Reading a nanobody interface on dihydroneopterin aldolase, one change at a time

The target is dihydroneopterin aldolase from Azospirillum, an enzyme of folate biosynthesis: MLDAILSAQCARGLTAAPGPSAIPAGLYELFLENVVLPCRIGVFDYERDAPQRVRIDLLLQVRQDGAQFSDDIGDVLSYDDLLSGLKRILMDEHTNLVEMLAEKIARMCLAHEQVQSARVSVAKLDIYDGVAVPGIRLERTRDQMPGQSPPASRRPLAMADRRI
The starting binder is a nanobody: EVQLVESGGGLVQAGGSLGLSCSASGLTFPLLFMGWYRQAPGKQREFVARISLSGTTNYADTVKGRFTISRDNAKNTVYLQMNSLKPEDTAVYYCSSTDFDAERYWGQGTLVTVSS

Co-folded model of the target and the binder:
């Protein structure tokens, strides 16, 4: 069967790359694939007025915080929050370069503290009338994200000086 | 600019309850996360609870079962109901938020003191 042949070739490619078969202990992989949305992207004037379709694929390595999985959505990363972030980035702002779009998406994924790494694929679907689909794939880890320090606490200064 | 304002802190006896709230203003888009951190004397600031725009919650192990976070998206307000309070819950509680650009915002903090 053609599907069996294609599956075997895909499996060989997957086993040759670092990825899902080597998930580190304490992590799981969460994916959101084939998200097709209109996107405000491009540097040319005609691109600023005409959204282009992009396809987004996300593969996240997520920390399991010691709790067993429950049969409730409250314990897992929300696909709805991820989709809301994608819609905002693609539709509510303009991005010049596909590389910067992928960076914005990775940053949004890593805003979820349990996400340890985010692999983001962005493909521009409308550039070549189906002849070719250009895109970028990048991966960002939590230690590559610049953190914002909390503001200096004004009240703990008195507590920092306290004795028994 | 985004501003977070906490309220509801105070002094409470061990075993008691206290509710905190935090209102966000200056928003152009909804916040992805709203939540709470705390800093006890001589300790690092630590996570307490957070709630996403869709209602997904996370709690620190030290507060699970005693604290409940909730959110009113129409008012851009997050609430923390704290029950069965212990002296080790004494801290300055900071409202925190994260927008969809992963920018983080902090309130000025409100002191909660739990006496034995």
């Amino acid at each position: 069967m053609l599907d069996a042949i294609l599956s075997a070739q895909c499996a060989r490619g997957l086993t040759a790359a670092p990825g899902p078969s080597a998930i580190p202990a304490g992590l799981y992989e969460l994916f959101l694939e084939n998200v097709v949305l209109p996107c405000r992207i491009g540097v040319f004037d005609y691109e600023r007025d005409a959204p282009q379709r992009v396809r987004i694929d996300l593969l996240l390595q997520v920390r399991q915080d010691g709790a067993q999985f429950s049969d409730d959505i409250g314990d897992v990363l929300s696909y709805d929050d991820l989709l809301s972030g994608l819609k905002r980035i693609l539709m509510d702002e303009h991005t010049n370069l596909v590389e910067m779009l992928a960076e914005k998406i990775a940053r949004m994924c890593l805003a979820h503290e349990q996400v340890q790494s985010a692999r983001v694929s962005v493909a521009k679907l409308d550039i070549y009338d189906g002849v070719a689909v250009p895109g970028i794939r990048l991966e960002r880890t939590r230690d590559q994200m610049p953190g914002q320090s909390p503001p200096a606490s004004r009240r703990p200064l008195a507590m920092a000086d306290r004795r028994i | 600019e985004v501003q977070l304002v906490e309220s509801g802190g105070g002094l409470v006896q061990a075993g008691g309850s206290l509710g905190l709230s935090c209102s966000a203003s200056g928003l152009t888009f909804p916040l992805l996360f709203m939540g709470w951190y705390r800093q006890a004397p001589g300790k690092q600031r630590e996570f307490v609870a957070r709630i996403s725009l869709s209602g997904t919650t996370n709690y620190a192990d030290t507060v699970k079962g005693r604290f409940t976070i909730s959110r009113d998206n129409a008012k851009n307000t997050v609430y923390l109901q704290m029950n069965s309070l212990k002296p080790e819950d004494t801290a300055v509680y900071y409202c925190s938020s994260t927008d969809f650009d992963a920018e983080r915002y902090w309130g000025q903090g409100t002191l909660v003191t739990v006496s034995s």

Residues are numbered sequentially along each chain shown, so antibody numbering schemes do not apply. Every structure and every outcome here is computed by a prediction model, not measured in an assay.

The site is mostly helical. One stretch runs from the target's I73 through D81 and S84 to R88, and another includes M108, L110 and A111, followed by the loop residues H112, E113 and Q114. It therefore mixes acidic groups (D75, D80, D81, E113), basic ones (R63, R88, R107) and nonpolar patches. In the starting model, the binder's F33 in CDR1 packs on H112, S54 in CDR2 hydrogen-bonds to S78 and D81, and R50 (CDR2) and R104 (CDR3) form salt bridges with E113. F100 in CDR3 packs on S84, G85, R88 and M108.

What does F33I/L53W/S54T do, with one change in CDR1 and two in CDR2? Predicted binding is improved, and the variant becomes the best design so far. L53 has only slight contact with the target's D81, whereas W53 hydrogen-bonds to D81's backbone and to S84 and packs on M108, A111 and H112. I33 keeps H112 and adds A111; T54 keeps a hydrogen bond to D81 but loses S78. The broad aromatic ring of W53 probably helps, though the three changes are not separated and the pose shifts.

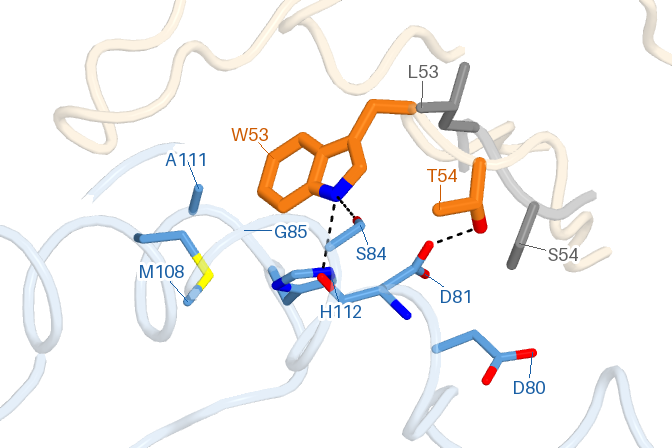
L53W/S54T, with old side chains in gray, new ones in orange and target residues D80, D81, S84, G85, M108, A111 and H112 in blue. These views use one predicted model apiece and draw its polar contacts as dashes; some don't hold up in repeat predictions, and the text doesn't count them.

Next, how does the design respond to T57R/E103T/R104D, which alters the end of CDR2 and two charged CDR3 positions? Predicted binding is greatly reduced, so the best design so far stands. Before the change, R104 pairs with the target's E113, E103 pairs with R155, and T57 lies near G74 with little contact. The model no longer places the variant with confidence. R104D would set a negative charge near E113, a likely liability, but the changes are not tested apart.

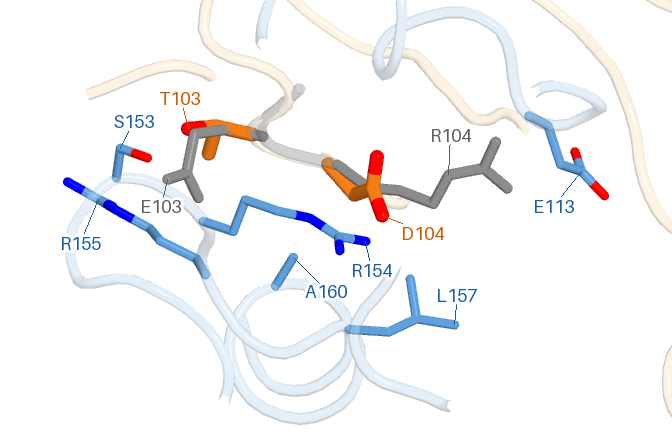
R104D/E103T laid onto the earlier design's pose, with target residues E113, S153, R154, R155, L157 and A160.

Can the binder take I33L/T98V/D99A, one change in CDR1 and two in CDR3? Predicted binding is greatly reduced, and the changes are dropped. I33 packs on the target's A111 and H112, T98 packs on A111, and D99 only grazes A111. No reliable placement emerges for the variant. These are modest substitutions, and the earlier contacts do not explain so large a loss.

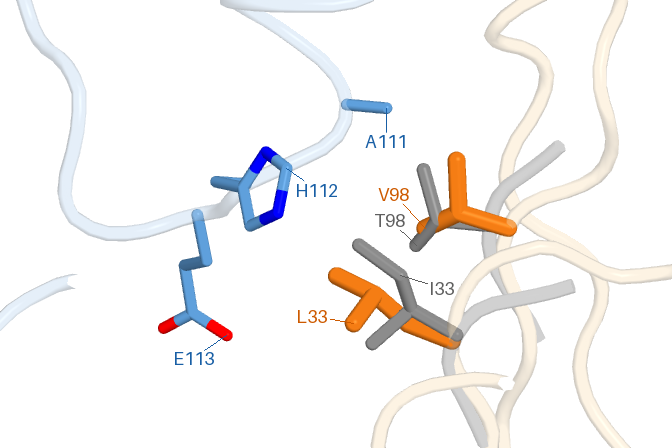
I33L/T98V laid onto the earlier design's pose, with target residues A111, H112 and E113.

Suppose T54Y in CDR2 is joined by A102K and E103S in CDR3. Predicted binding is greatly reduced, leaving the best design so far in place. T54 hydrogen-bonds to and packs on the target's D81, A102 packs on L110 and A111, and E103 pairs with R155. The variant's own contacts cannot be read, as its pose is uncertain. A charged lysine suits the nonpolar L110 and A111 poorly, which may contribute.

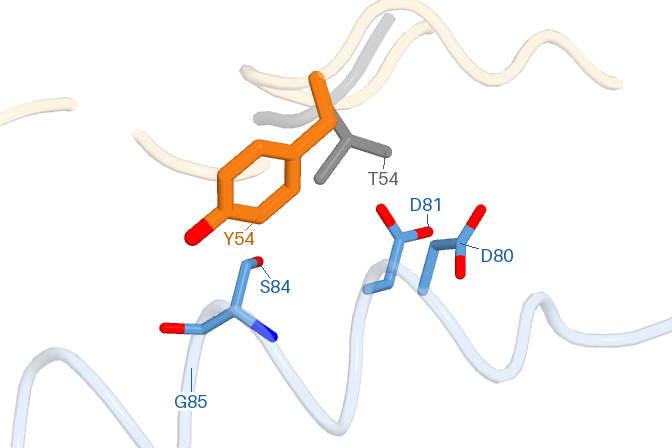
T54Y laid onto the earlier design's pose, with target residues D80, D81, S84 and G85.

What follows from N58V/D99H/D101E, spanning CDR2 and CDR3? Predicted binding is greatly reduced, and none of the three is kept. N58 hydrogen-bonds to the backbone of the target's G74, and D101 forms a salt bridge with R107; D99 contributes little. The model finds no trustworthy arrangement for the variant. Valine's side chain cannot hydrogen-bond as N58 does, a plausible part of the loss, while D101E at least keeps its charge.

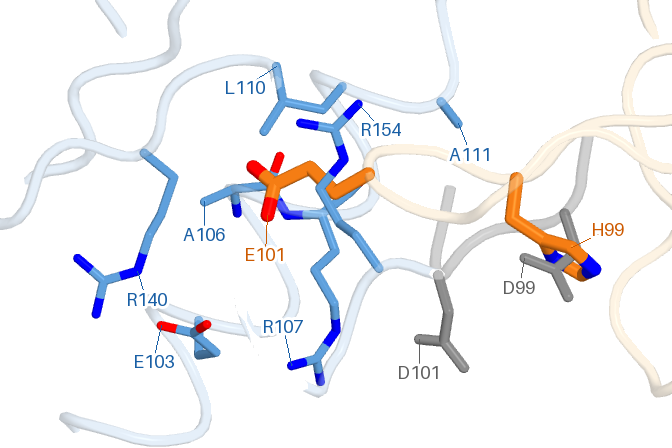
D101E/D99H laid onto the earlier design's pose, with target residues E103, A106, R107, L110, A111, R140 and R154.

And I33N/W53L/T54S, which restores the starting residues at 53 and 54 while placing asparagine in CDR1? Predicted binding is greatly reduced, and the best design so far is retained. At stake are I33's packing on the target's A111 and H112, W53's broad contact with D81, S84, M108, A111 and H112, and T54's hold on D81. Confidence in the pose is lost. Polar N33 is probably a poorer match for A111 than isoleucine, but the shares of the three changes remain unknown.

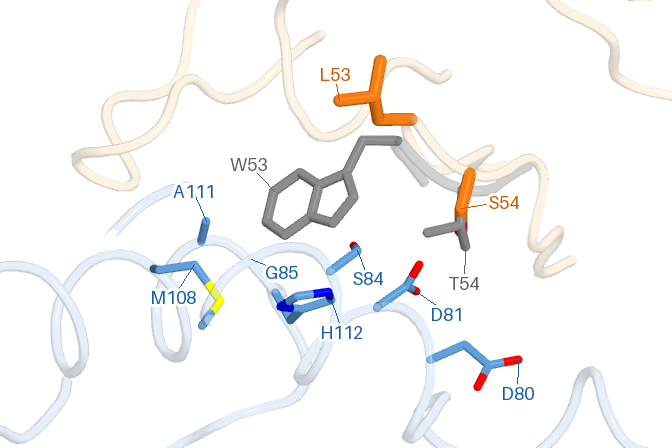
W53L/T54S laid onto the earlier design's pose, with target residues D80, D81, S84, G85, M108, A111 and H112.

How does T54S/N58H/A102F fare, with two changes in CDR2 and a much larger side chain in CDR3? Predicted binding is greatly reduced, and the variant is set aside. T54 holds the target's D81, N58 hydrogen-bonds to G74's backbone, and A102 packs closely on L110 and A111. The new side chains have no dependable position. Phenylalanine may be too bulky where alanine already fits, though this is not isolated.

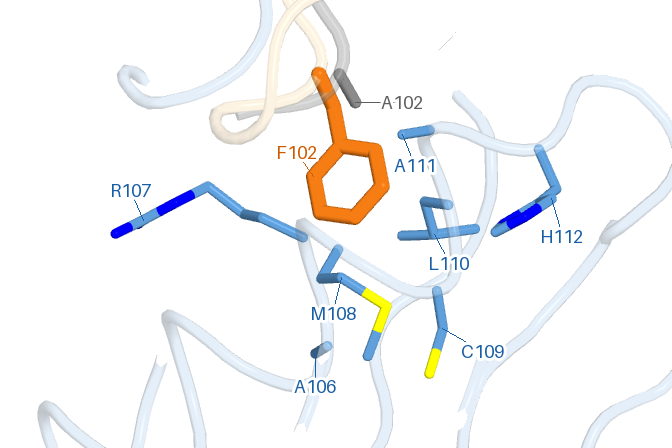
A102F laid onto the earlier design's pose, with target residues A106, R107, M108, C109, L110, A111 and H112.

Would more aromatic surface help, as in L31W/I33Y in CDR1 with D101Y in CDR3? Predicted binding is greatly reduced, so L31, I33 and D101 remain. They respectively pack on the target's R88, pack on A111 and H112, and pair with R107. The variant's pose is too uncertain to interpret. Tyrosine lacks the negative charge that D101 offers R107, one possible reason among several.

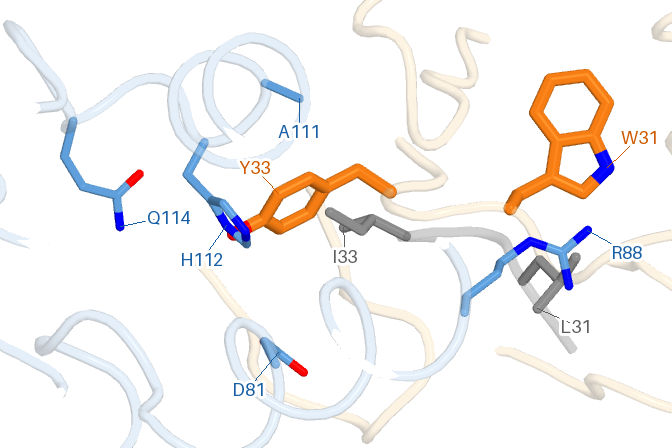
I33Y/L31W, with target residues D81, R88, A111, H112 and Q114.

Now a single change in CDR2: what does T56R do? Predicted binding is improved, and R56 joins the best design so far. T56 packs on the target's S78; R56 keeps that contact, also packs on I73, and hydrogen-bonds to the backbone of I73 and V76. The longer, polar side chain likely reaches groups that threonine cannot. The pose also shifts, bringing framework residues Q39, R45 and W106 against S153 and P150.

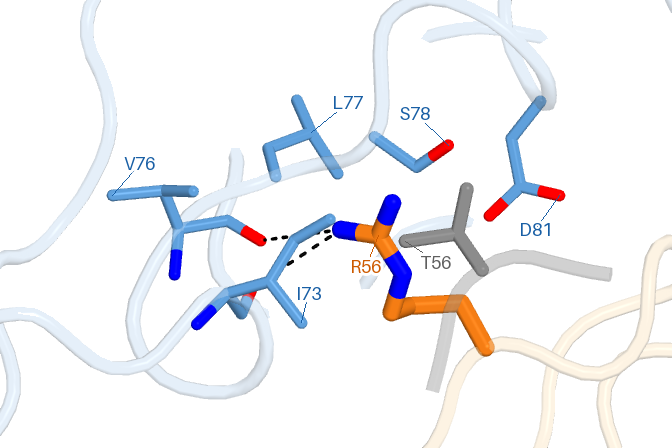
T56R, with target residues I73, V76, L77, S78 and D81.

What if S52G in CDR2 is combined with T98V/R104V in CDR3? Predicted binding is greatly reduced, and the changes go no further. S52 hydrogen-bonds to the target's D81, T98 packs on A111, and R104 forms its salt bridge with E113. The model does not settle on a credible pose. Neither G52 nor V104 has a side chain able to replace those polar contacts, which probably matters, though T98V is present too.

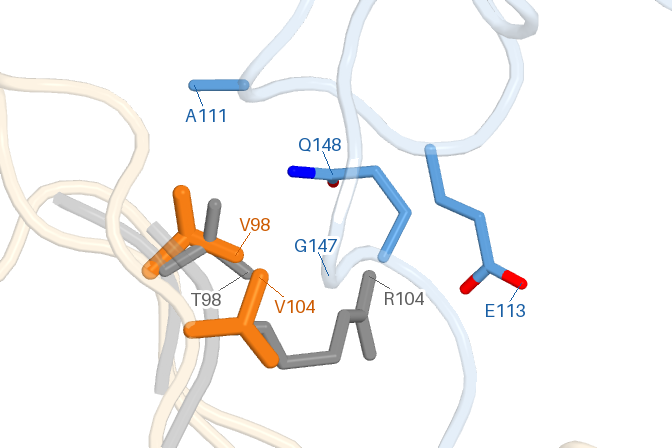
R104V/T98V laid onto the earlier design's pose, with target residues A111, E113, G147 and Q148.

Consider W53D/T54S/T57I, all in CDR2. Predicted binding is greatly reduced, and W53, T54 and T57 stay. W53 hydrogen-bonds to the backbone of the target's D81 and packs on M108, A111 and H112; T54 also engages D81, while T57 has only marginal contact with G74. The variant has no well-supported pose. D53 would bring a negative charge towards acidic D81 and give up the aromatic surface, a likely but unisolated cause.

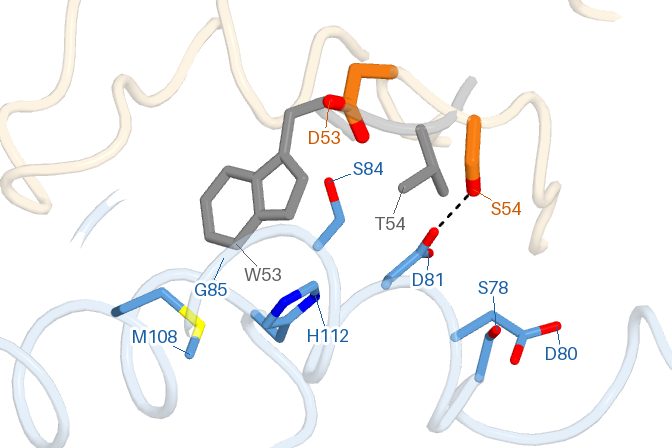
W53D/T54S, with target residues S78, D80, D81, S84, G85, M108 and H112.

Does a longer polar side chain work at position 52, as in S52Q alone? Predicted binding is reduced, and S52 is kept. Its hydrogen bond to the target's D81 gives way to packing by Q52 on the same residue. The pose shifts: L31 loses R88 and I33 loses A111, while P30 gains R88 and W53 gains S84. Glutamine's extra length may disturb the close fit that serine allows.

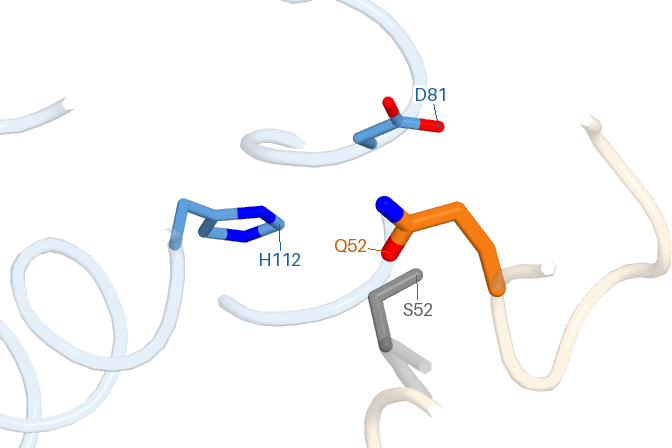
S52Q, with target residues D81 and H112.

What becomes of I33Q/T54E/A102M, one change in each CDR? Predicted binding is greatly reduced, and the best design so far is unchanged. I33 packs on the target's A111 and H112, T54 hydrogen-bonds to D81 through both side chain and backbone, and A102 packs on L110 and A111. Where the new residues would sit is unclear. E54 would place negative charge beside negative D81, which plausibly hurts, but the other changes may share the blame.

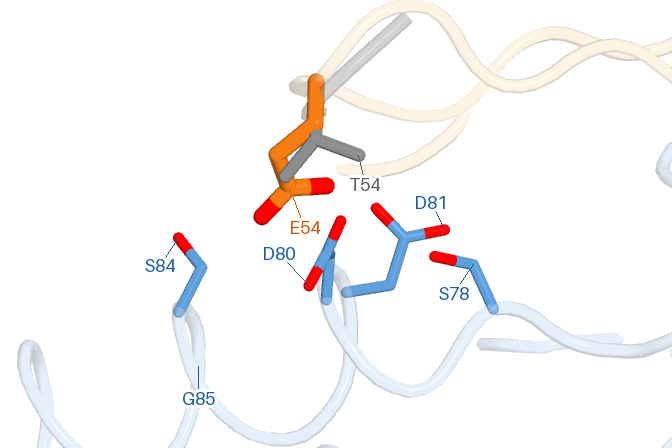
T54E laid onto the earlier design's pose, with target residues S78, D80, D81, S84 and G85.

Does L31W/S52Y/R56M, with one change in CDR1 and two in CDR2, offer a better surface? Predicted binding is greatly reduced, and the variant is not adopted. L31 packs on the target's R88, S52 hydrogen-bonds to D81, and R56 hydrogen-bonds to the backbone of I73 and V76. The prediction gives no firm pose. Methionine cannot reproduce R56's hydrogen bonds, a likely contributor alongside two much larger side chains.

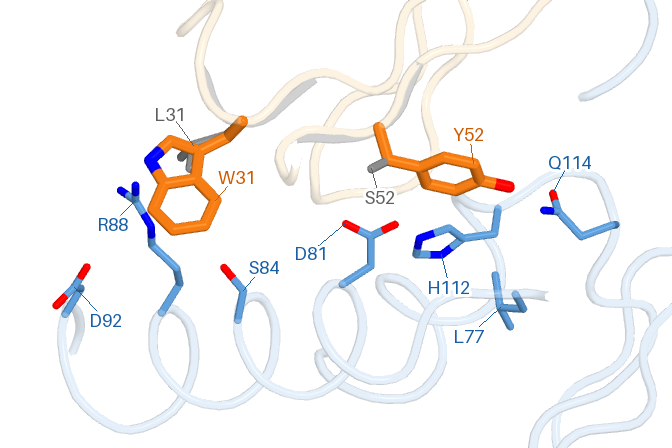
L31W/S52Y laid onto the earlier design's pose, with target residues L77, D81, S84, R88, D92, H112 and Q114.

What happens with P30S/L32V/D99N, where the replaced residues have little or no contact with the target? Predicted binding is improved, and all three changes are carried forward. Neither S30 nor V32 gains a steady contact, and N99 only brushes the target's A111, as D99 did. Framework contacts from Q39, R45 and W106 to S153 and P150 disappear. The contacts do not explain the gain.

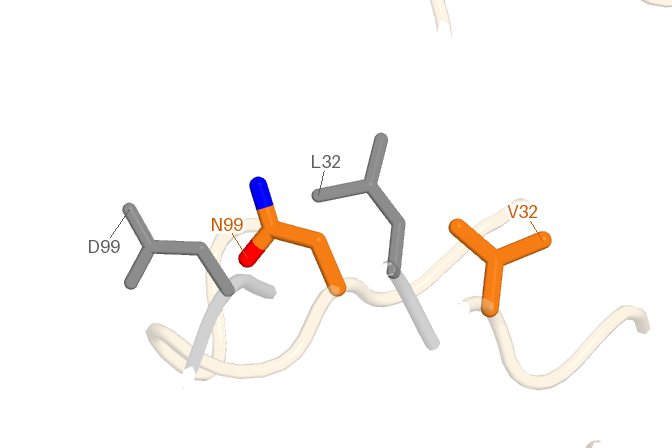
D99N/L32V, with no target residue close enough to be drawn.

How much does the binder depend on R50 in CDR2, tested by R50G alone? Predicted binding is reduced, and R50 remains. It forms a salt bridge with the target's E113 and hydrogen-bonds to Q114, despite sitting near the like-charged R63. G50 has no steady contact, and in the shifted pose R56 loses S78 and N58 loses G74's backbone. Losing the charge pairing with E113 probably outweighs any relief near R63.

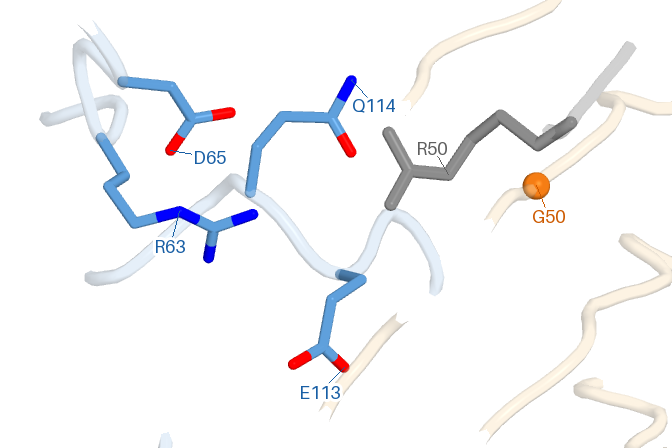
R50G, with target residues R63, D65, E113 and Q114.

Finally for these positions, are the conservative swaps I33L/S52T/N99T tolerated? Predicted binding is greatly reduced, and the best design so far keeps I33, S52 and N99. L33 still packs on the target's A111 and H112, T52 still hydrogen-bonds to D81 and also packs on it, and T99 barely meets A111, much like N99. The pose shifts and W53 loses A111. That small loss does not account for the size of the drop.

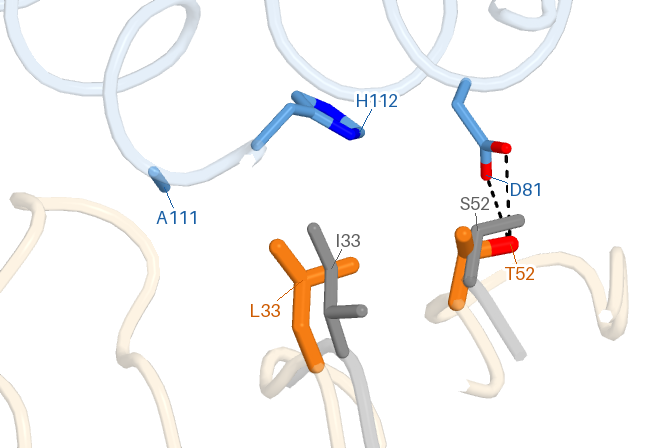
I33L/S52T, with target residues D81, A111 and H112.

The best design overall is the one carrying P30S/L32V/F33I/L53W/S54T/T56R/D99N. Its predicted binding is far better than the start's, though its modelled interface is only moderately confident: EVQLVESGGGLVQAGGSLGLSCSASGLTFSLVIMGWYRQAPGKQREFVARISWTGRTNYADTVKGRFTISRDNAKNTVYLQMNSLKPEDTAVYYCSSTNFDAERYWGQGTLVTVSS

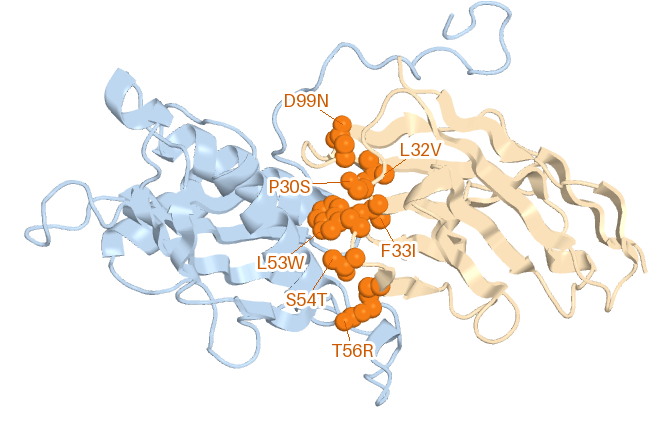
The whole final complex, with the target in pale blue, the binder in pale orange and the side chains that differ from the start as orange spheres.

What this target wants, as far as the predictions favor anything, is a CDR2 rich in specific polar contacts around one aromatic anchor. The clearest evidence comes from single changes: arginine at 56 for the backbone of I73 and V76, arginine at 50 for E113 and Q114, and serine rather than glutamine at 52 beside D81. W53 spans D81, M108, A111 and H112, and T54 engages D81; both arrived in an improved group, and their replacements appear only in groups that fare far worse. Acidic side chains near D81 look unwise.

In CDR1, the predictions favor isoleucine at 33 against A111 and H112, but leucine, asparagine, tyrosine and glutamine were tried only alongside other changes. In CDR3, they favor keeping R104 opposite E113 and a small alanine at 102 near L110, with the same caution. N58, which hydrogen-bonds to G74's backbone, also seems worth preserving. The gain from P30S/L32V/D99N remains a useful warning: visible contacts do not explain every predicted improvement, and a conservative swap is not automatically a safe one.